The target was a DUF1330 domain-containing protein from Micrococcales.

Target sequence: MAAYISIDMTPHDPEAIAEYERNVQPILASYGGRVIARDEDPIIAEGRREPRLAVLIRFPDKAAFRRFYESDEYAPWKEFRLRNATEDAIVLEGPDDLAV

Starting minibinder: HLTFDELSALVLSQLIEQNKDNPHVERVARIMRSFIPRMKGWYLQLKNSGDPDFSEEEFLAQHREFLITNFKMLLEAYDRKAKEASGEGAGNQ

Here is the predicted structure of the unmutated complex.
């Protein structure tokens, strides 16, 4: 079962978040993660959240996501992101065959 | 033309030498060495994919920049942790 990370983000410093994304992409990829959607103008269908950036990421499974998320190489970028954006994220399981 | 392996080894050795006085250099080097083989897997997947947008030259340039930036980021993170553990702010009491 693949893991899907749904991220709602409001960058406080868009240039800093761009640097974050450039540097995290190789780390993410090395754990099998792949960005499958990224939208800077998401439709807010319902709810109170008003994100400025929405991202959907697929990992092979939740264990792969946990290894990435808890890795030494990601840790300083996590701290960097927390200083430069407000974010909500959840991780859920889904079919392996959603890859496009 | 450097291969992915040659580039990785060259850049890492330069970063280690440039930072040899930093007490965290060996730990950071170990993290980067463990990470590079996973990056190679991704590199080879893209190179062999037939993707017309893939540029080996651009990938390797980005890989060089990635190594430099992430080595520095990890060193700074460990320097911050060491200062927090030593009570640098508390040492002013």
């Amino acid at each position: 079962m693949a893991a899907y990370i749904s991220i709602d983000m409001t960058p406080h410093d868009p240039e800093a978040i761009a640097e974050y994304e450039r540097n995290v992409q190789p780390i993410l990829a090395s754990y099998g993660g792949r960005v499958i959607a990224r939208d800077e103008d998401p439709i807010i269908a319902e709810g109170r959240r008003e994100p400025r950036l929405a991202v959907l990421i697929r990992f092979p499974d939740k264990a792969a996501f946990r290894r990435f998320y808890e890795s030494d190489e990601y840790a300083p970028w996590k701290e960097f992101r927390l200083r430069n954006a407000t974010e909500d994220a959840i991780v859920l399981e889904g079919p392996d065959d959603l890859a496009v | 033309h450097l291969t992915f392996d040659e580039l990785s080894a060259l850049v890492l050795s330069q970063l280690i030498e440039q930072n040899k006085d930093n007490p965290h250099v060996e730990r950071v080097a170990r993290i980067m060495r463990s990470f590079i083989p996973r990056m190679k897997g991704w590199y080879l997947q893209l190179k062999n994919s037939g993707d017309p947008d893939f540029s080996e030259e651009e990938f390797l340039a980005q890989h060089r920049e990635f190594l430099i930036t992430n080595f520095k980021m990890l060193l700074e993170a460990y320097d911050r942790k060491a200062k927090e553990a030593s009570g640098e702010g508390a040492g002013n009491q």

None of these binders was made or assayed, so every structure and binding effect described here is a prediction.

## Mutant 1: F66N

F66, on helix 3 of the binder, rested against the target's P26 and I27. Replacing it with asparagine was computed to be roughly neutral, and the starting design remained the baseline. N66 still touched P26 but not I27, while the binder's F35 and N70 lost their packing against target E73 and W77, respectively. The aromatic ring seemed dispensable in this background.

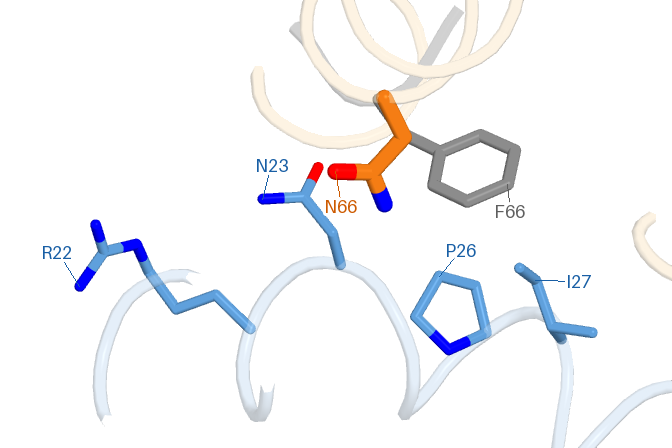
F66N near target R22, N23, P26 and I27, with the old side chain in gray, the new one in orange and target residues in blue. Each close-up shows one of several predicted models, with close polar atoms joined by dashes; the text follows the consensus of the predictions, so the two can differ.

## Mutant 2: N70V

N70, on binder helix 3, hydrogen-bonded to target N23 and W77 and also lay against that tryptophan. The valine mutant was expected to be a weaker binder. It could not be placed reliably on the target, plausibly because a valine side chain cannot form hydrogen bonds.

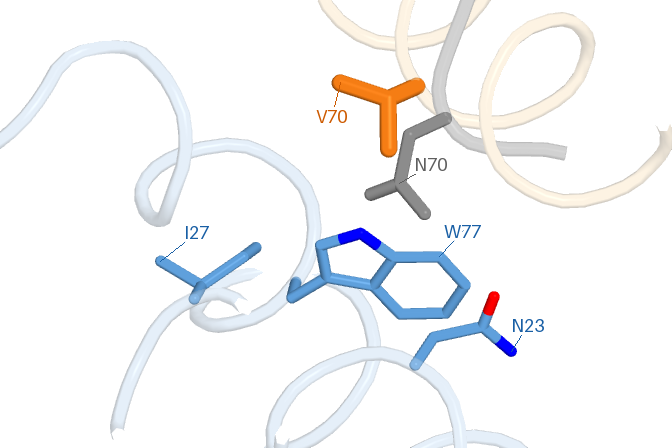
N70V beside target N23, I27 and W77.

## Mutant 3: F35R

On binder helix 2, F35 contacted target I27, S30 and E73. Arginine here was computed to be unfavorable, and no dependable model of the complex emerged. Although E73 offered a possible charge partner, putting a charged group beside the nonpolar I27 probably cost more than it returned.

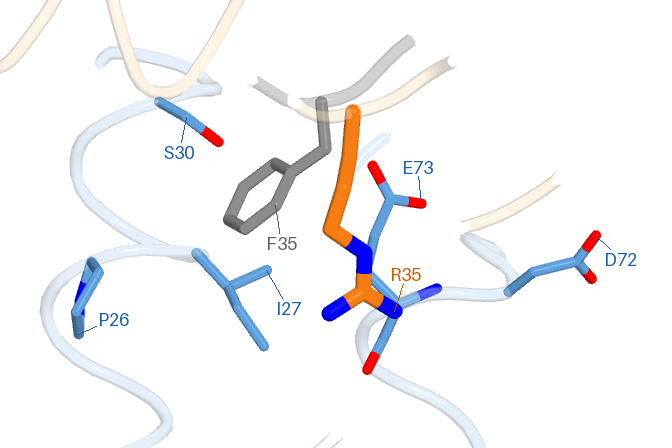
F35R among target P26, I27, S30, D72 and E73.

## Mutant 4: I31K

Lysine replaced I31, a helix 2 residue that touched target D72. Predicted binding hardly moved, so the baseline stood. K31 kept the contact and added a salt bridge to D72, but the binder's M39 and M73 lost touch with target P26 and F80, respectively. Those losses may have offset the bridge, or the bridge may have been worth little, as is common where water competes for the charges.

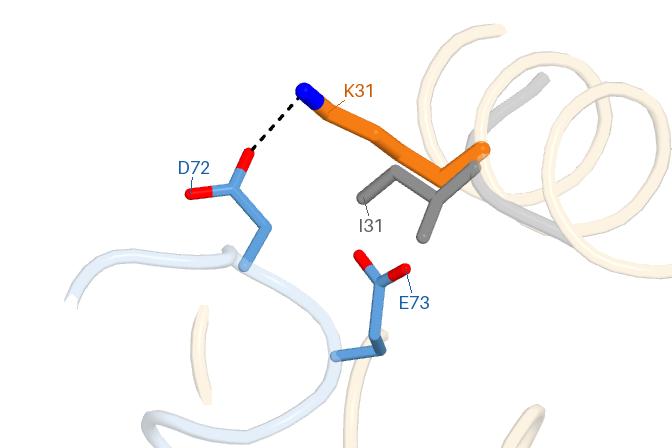
I31K next to target D72 and E73.

## Mutant 5: M73A

M73 reached from binder helix 3 to a hydrophobic patch formed by target P76, W77 and F80. Trimming it to alanine was expected to give a weaker binder. The bound arrangement became uncertain, and a lone methyl group was probably too short to cover the patch.

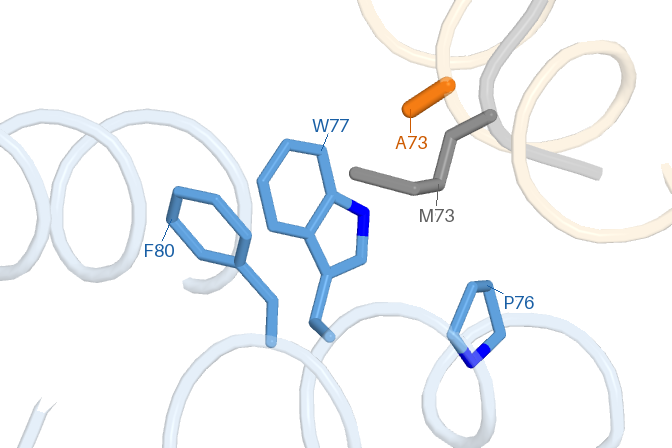
M73A with target P76, W77 and F80.

## Mutant 6: T69Y

Tyrosine took the place of T69, which sat on binder helix 3 against target N23 and W77. The substitution was computed to be unfavorable. There was no trustworthy complex to inspect, but a large ring may not have fitted where the compact threonine had been.

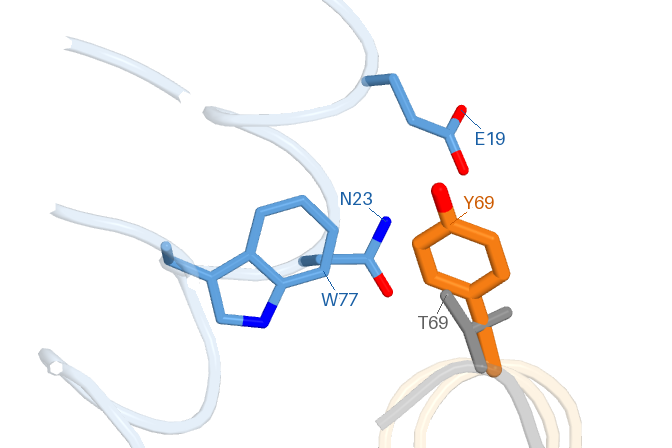
T69Y near target E19, N23 and W77.

## Mutant 7: F66K

The binder's F66, lying over target P26 and I27, was changed to lysine. This mutant was expected to be a weaker binder, and its position on the target was unresolved. Since asparagine had been tolerated, the likelier problem was a long, charged side chain over a nonpolar surface, rather than loss of the ring alone.

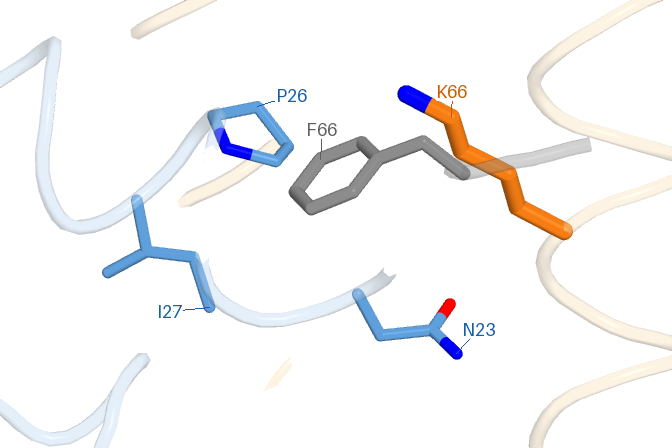
F66K beside target N23, P26 and I27.

## Mutant 8: F66L

Leucine was next to replace F66 at its contact with target P26 and I27. The computed effect was about neutral, and the substitution was not kept. L66 touched target N23 and P26, while the binder's W42 and N70 stopped packing against target P26 and W77, respectively. A smaller hydrophobic group apparently sufficed in this baseline.

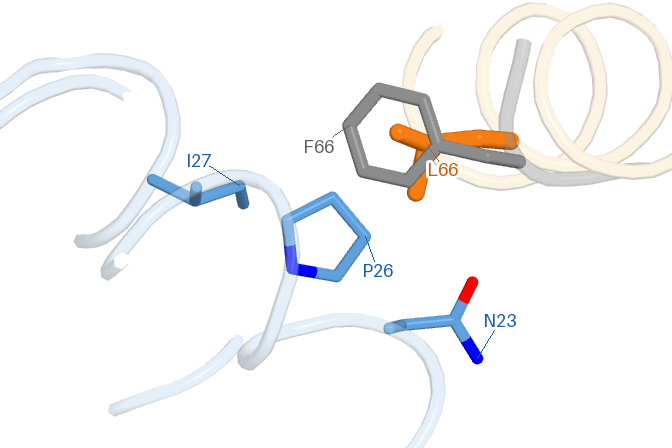
F66L with target N23, P26 and I27.

## Mutant 9: N70D

The binder's N70, hydrogen-bonded to target N23 and W77, became aspartate. The change was computed to be unfavorable and left no reliable binding geometry. Aspartate has nearly the shape of asparagine but is negatively charged and has no side-chain hydrogen-bond donor. Together with the valine result, this suggested a preference for a neutral, polar group.

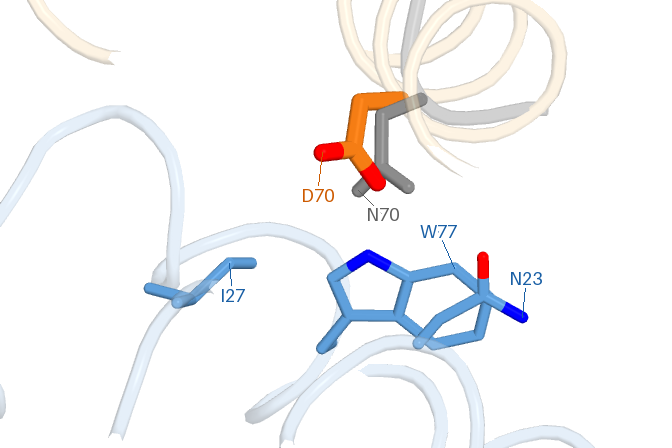
N70D superimposed on the baseline's pose, with target N23, I27 and W77.

## Mutant 10: M73W

Tryptophan was substituted for the binder's M73, which lay against target P76, W77 and F80. A weaker binder was expected, and the modelling did not settle on a convincing complex. With alanine also unfavorable, the patch seemed to need both reach and fit, which flexible methionine could supply more readily than a broad, rigid ring.

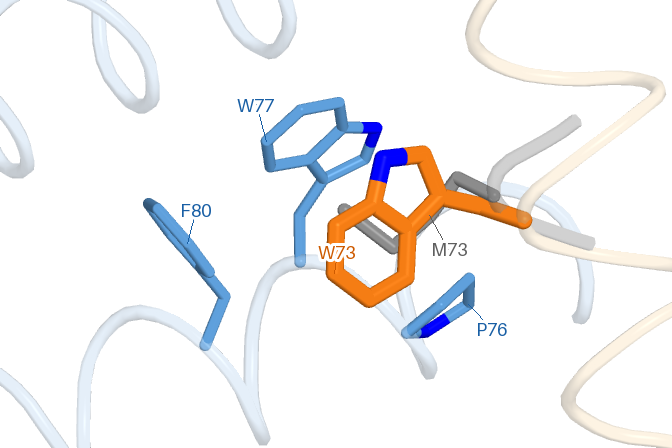
M73W near target P76, W77 and F80.

## Mutant 11: W42Y

W42, on binder helix 2, leaned on target P26 and A29. Exchanging it for tyrosine was computed to be favorable, and W42Y became the baseline. Y42 retained only the A29 contact, so the contacts did not explain the gain. The smaller, more polar-tipped ring may simply have been easier to accommodate.

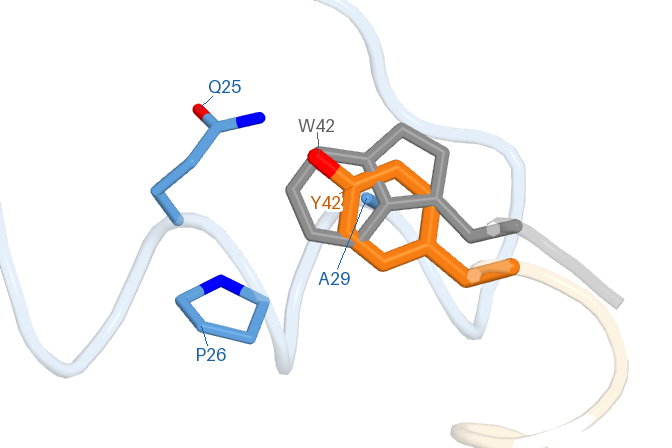
W42Y alongside target Q25, P26 and A29.

## Mutant 12: I31V

In the W42Y baseline, the binder's I31 still touched target D72 and was shortened to valine. Binding was expected to be much the same, and isoleucine stayed. V31 maintained the contact, suggesting that the extra carbon of isoleucine contributed little.

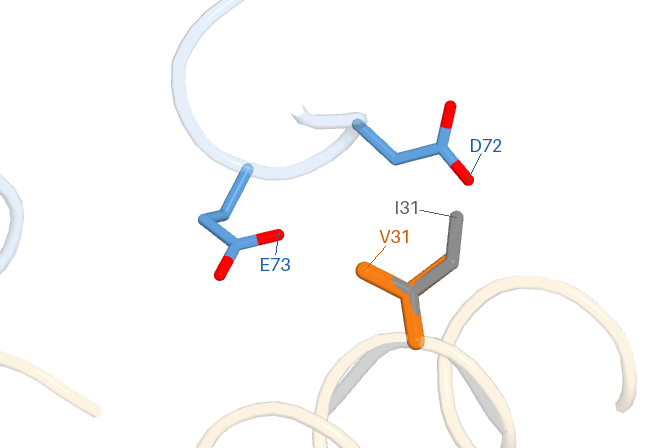
I31V beside target D72 and E73.

## Mutant 13: T69N

The binder's T69, which in this baseline contacted target W77, was changed to asparagine. The substitution was computed to be essentially neutral and was not carried forward. N69 gave up W77 and instead touched and hydrogen-bonded to target N23. This looked like an even trade, made by a side chain much closer to threonine in size than tyrosine was.

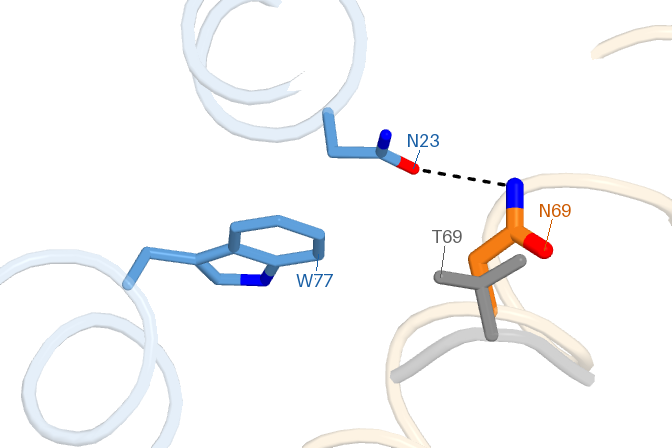
T69N with target N23 and W77.

## Mutant 14: N70Q

In the baseline, the binder's N70 lay against target W77 and hydrogen-bonded to it. With glutamine there, the mutant was expected to be a stronger binder, making W42Y/N70Q the baseline. Q70 lost the packing but kept the hydrogen bond to W77 and added one to the backbone of target E73. Unlike valine or aspartate, it preserved the neutral amide, and its extra methylene probably brought that backbone within reach.

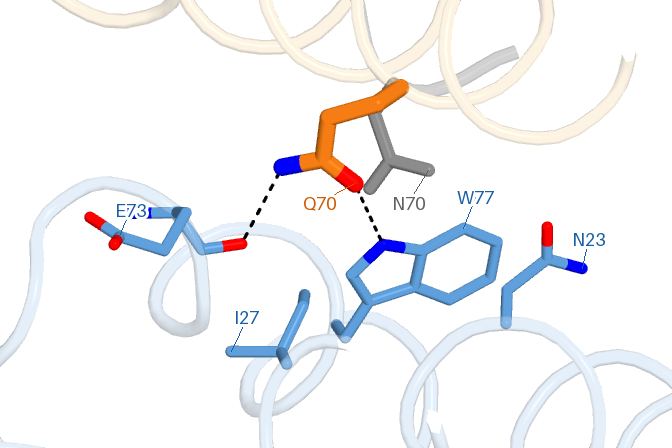
N70Q among target N23, I27, E73 and W77.

## Mutant 15: A77Y

A77, on binder helix 3, only grazed target P76. Tyrosine at this position was computed to be favorable, and the baseline advanced to W42Y/N70Q/A77Y. Y77 spread across target A75, P76 and E79, although the binder's M39 lost contact with target P26. The ring likely covered surface that alanine had been too small to reach.

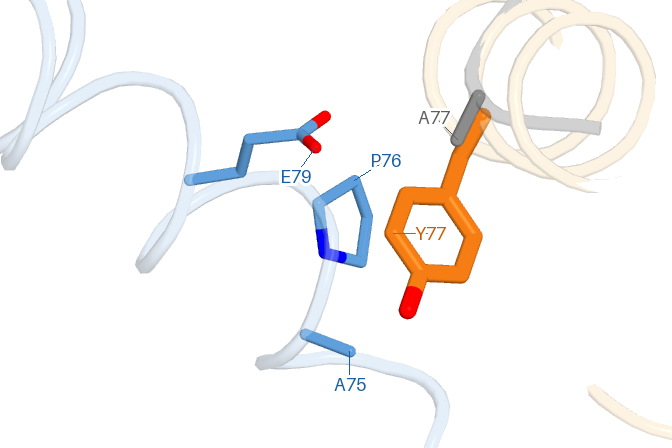
A77Y next to target A75, P76 and E79.

## Mutant 16: Q45E

Glutamate replaced Q45, a residue on binder helix 2 with no consistent target contact. The result was expected to be a stronger binder, and Q45E joined the baseline. E45 formed a salt bridge with R34 on a target strand. Elsewhere, the binder's F35 and M39 gained contact with target P26, its R38 gained a hydrogen bond to target S30, and F35 left target E73. The new charge pair, made with almost no change in size, was the likeliest cause, though these adjustments may have helped.

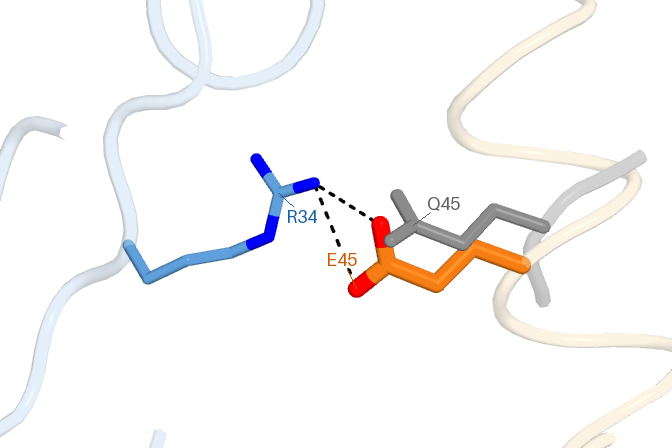
Q45E and target R34.

## Mutant 17: F66L

Leucine again replaced the binder's F66, which by now contacted target N23, P26 and I27. This time it was computed to be unfavorable, and phenylalanine was retained. L66 reached only P26. The binder's F35 shifted from target P26 and S30 to I27 and E73, and its R38 lost the hydrogen bond to S30. The ring may have helped hold this baseline's arrangement together, which would explain why a previously neutral substitution now carried a cost.

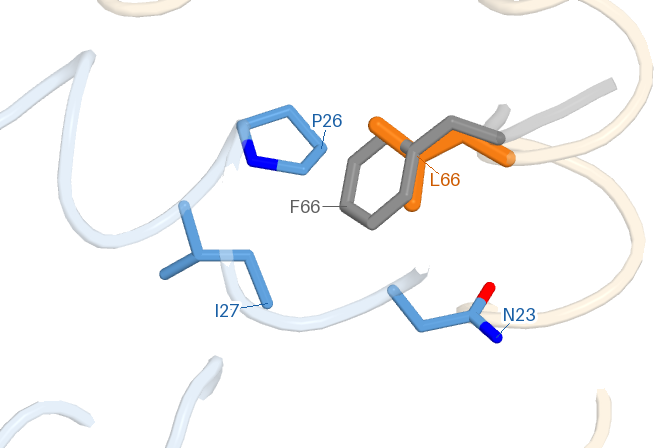
F66L near target N23, P26 and I27.

## Mutant 18: R38N

R38, on binder helix 2, touched and hydrogen-bonded to target S30 and Y31 and formed a salt bridge with target E73. Changing it to asparagine was expected to yield a weaker binder, so arginine stayed. N38 merely touched S30. The binder's I31 lost target E73, its F35 and M39 lost target P26, and F35 picked up target I27 and E73. Asparagine probably lacked both the length and the charge to sustain arginine's network.

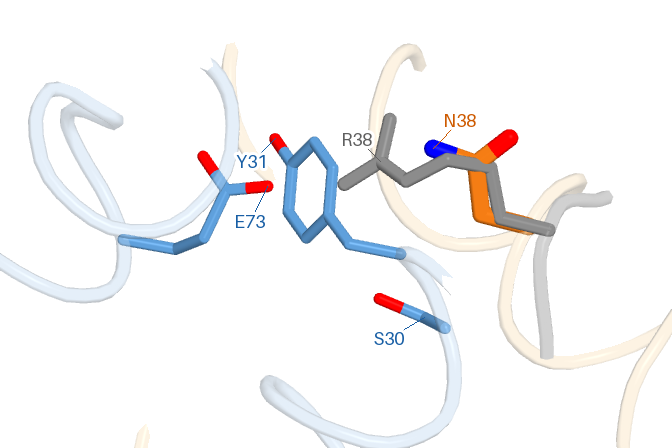
R38N with target S30, Y31 and E73.

## The final design

The best design was W42Y/Q45E/N70Q/A77Y, which was expected to be a far stronger binder than the start and had a confidently predicted interface.

Final sequence: HLTFDELSALVLSQLIEQNKDNPHVERVARIMRSFIPRMKGYYLELKNSGDPDFSEEEFLAQHREFLITQFKMLLEYYDRKAKEASGEGAGNQ

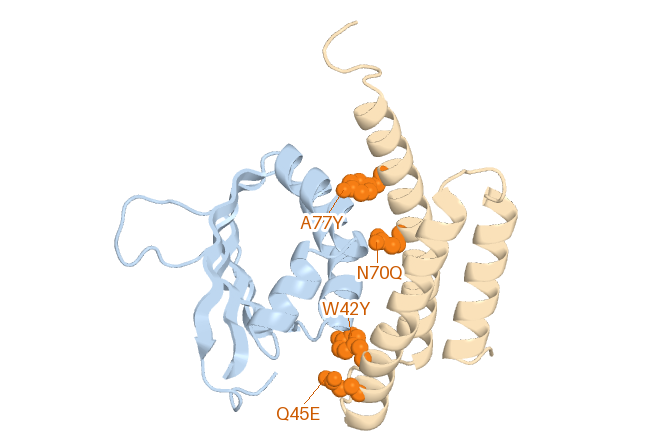
The whole final complex, with the target in pale blue, the binder in pale orange and side chains that differ from the start as orange spheres.

## What this target wants

On binder helix 2, the predictions favored arginine at 38 to engage target S30, Y31 and E73, and glutamate at 45 to pair with target R34. They preferred tyrosine to tryptophan at 42, beside target A29, and phenylalanine to arginine at 35, near target P26 and S30.

On binder helix 3, they favored phenylalanine at 66 over target N23, P26 and I27, and a neutral amide at 70, ideally glutamine, to hydrogen-bond to target W77 and the E73 backbone. Flexible methionine at 73 suited target P76 and W77, while tyrosine at 77 extended the interface over target A75, P76 and E79.

Binder position 31 tolerated lysine or valine, and 69 tolerated asparagine, without predicted gain. The predictions argued against positive charge at 35 or 66, valine or aspartate at 70, bulky rings at 69 or 73, and short side chains at 38 or 73. Once the other favored residues were in place, they also disfavored leucine at 66.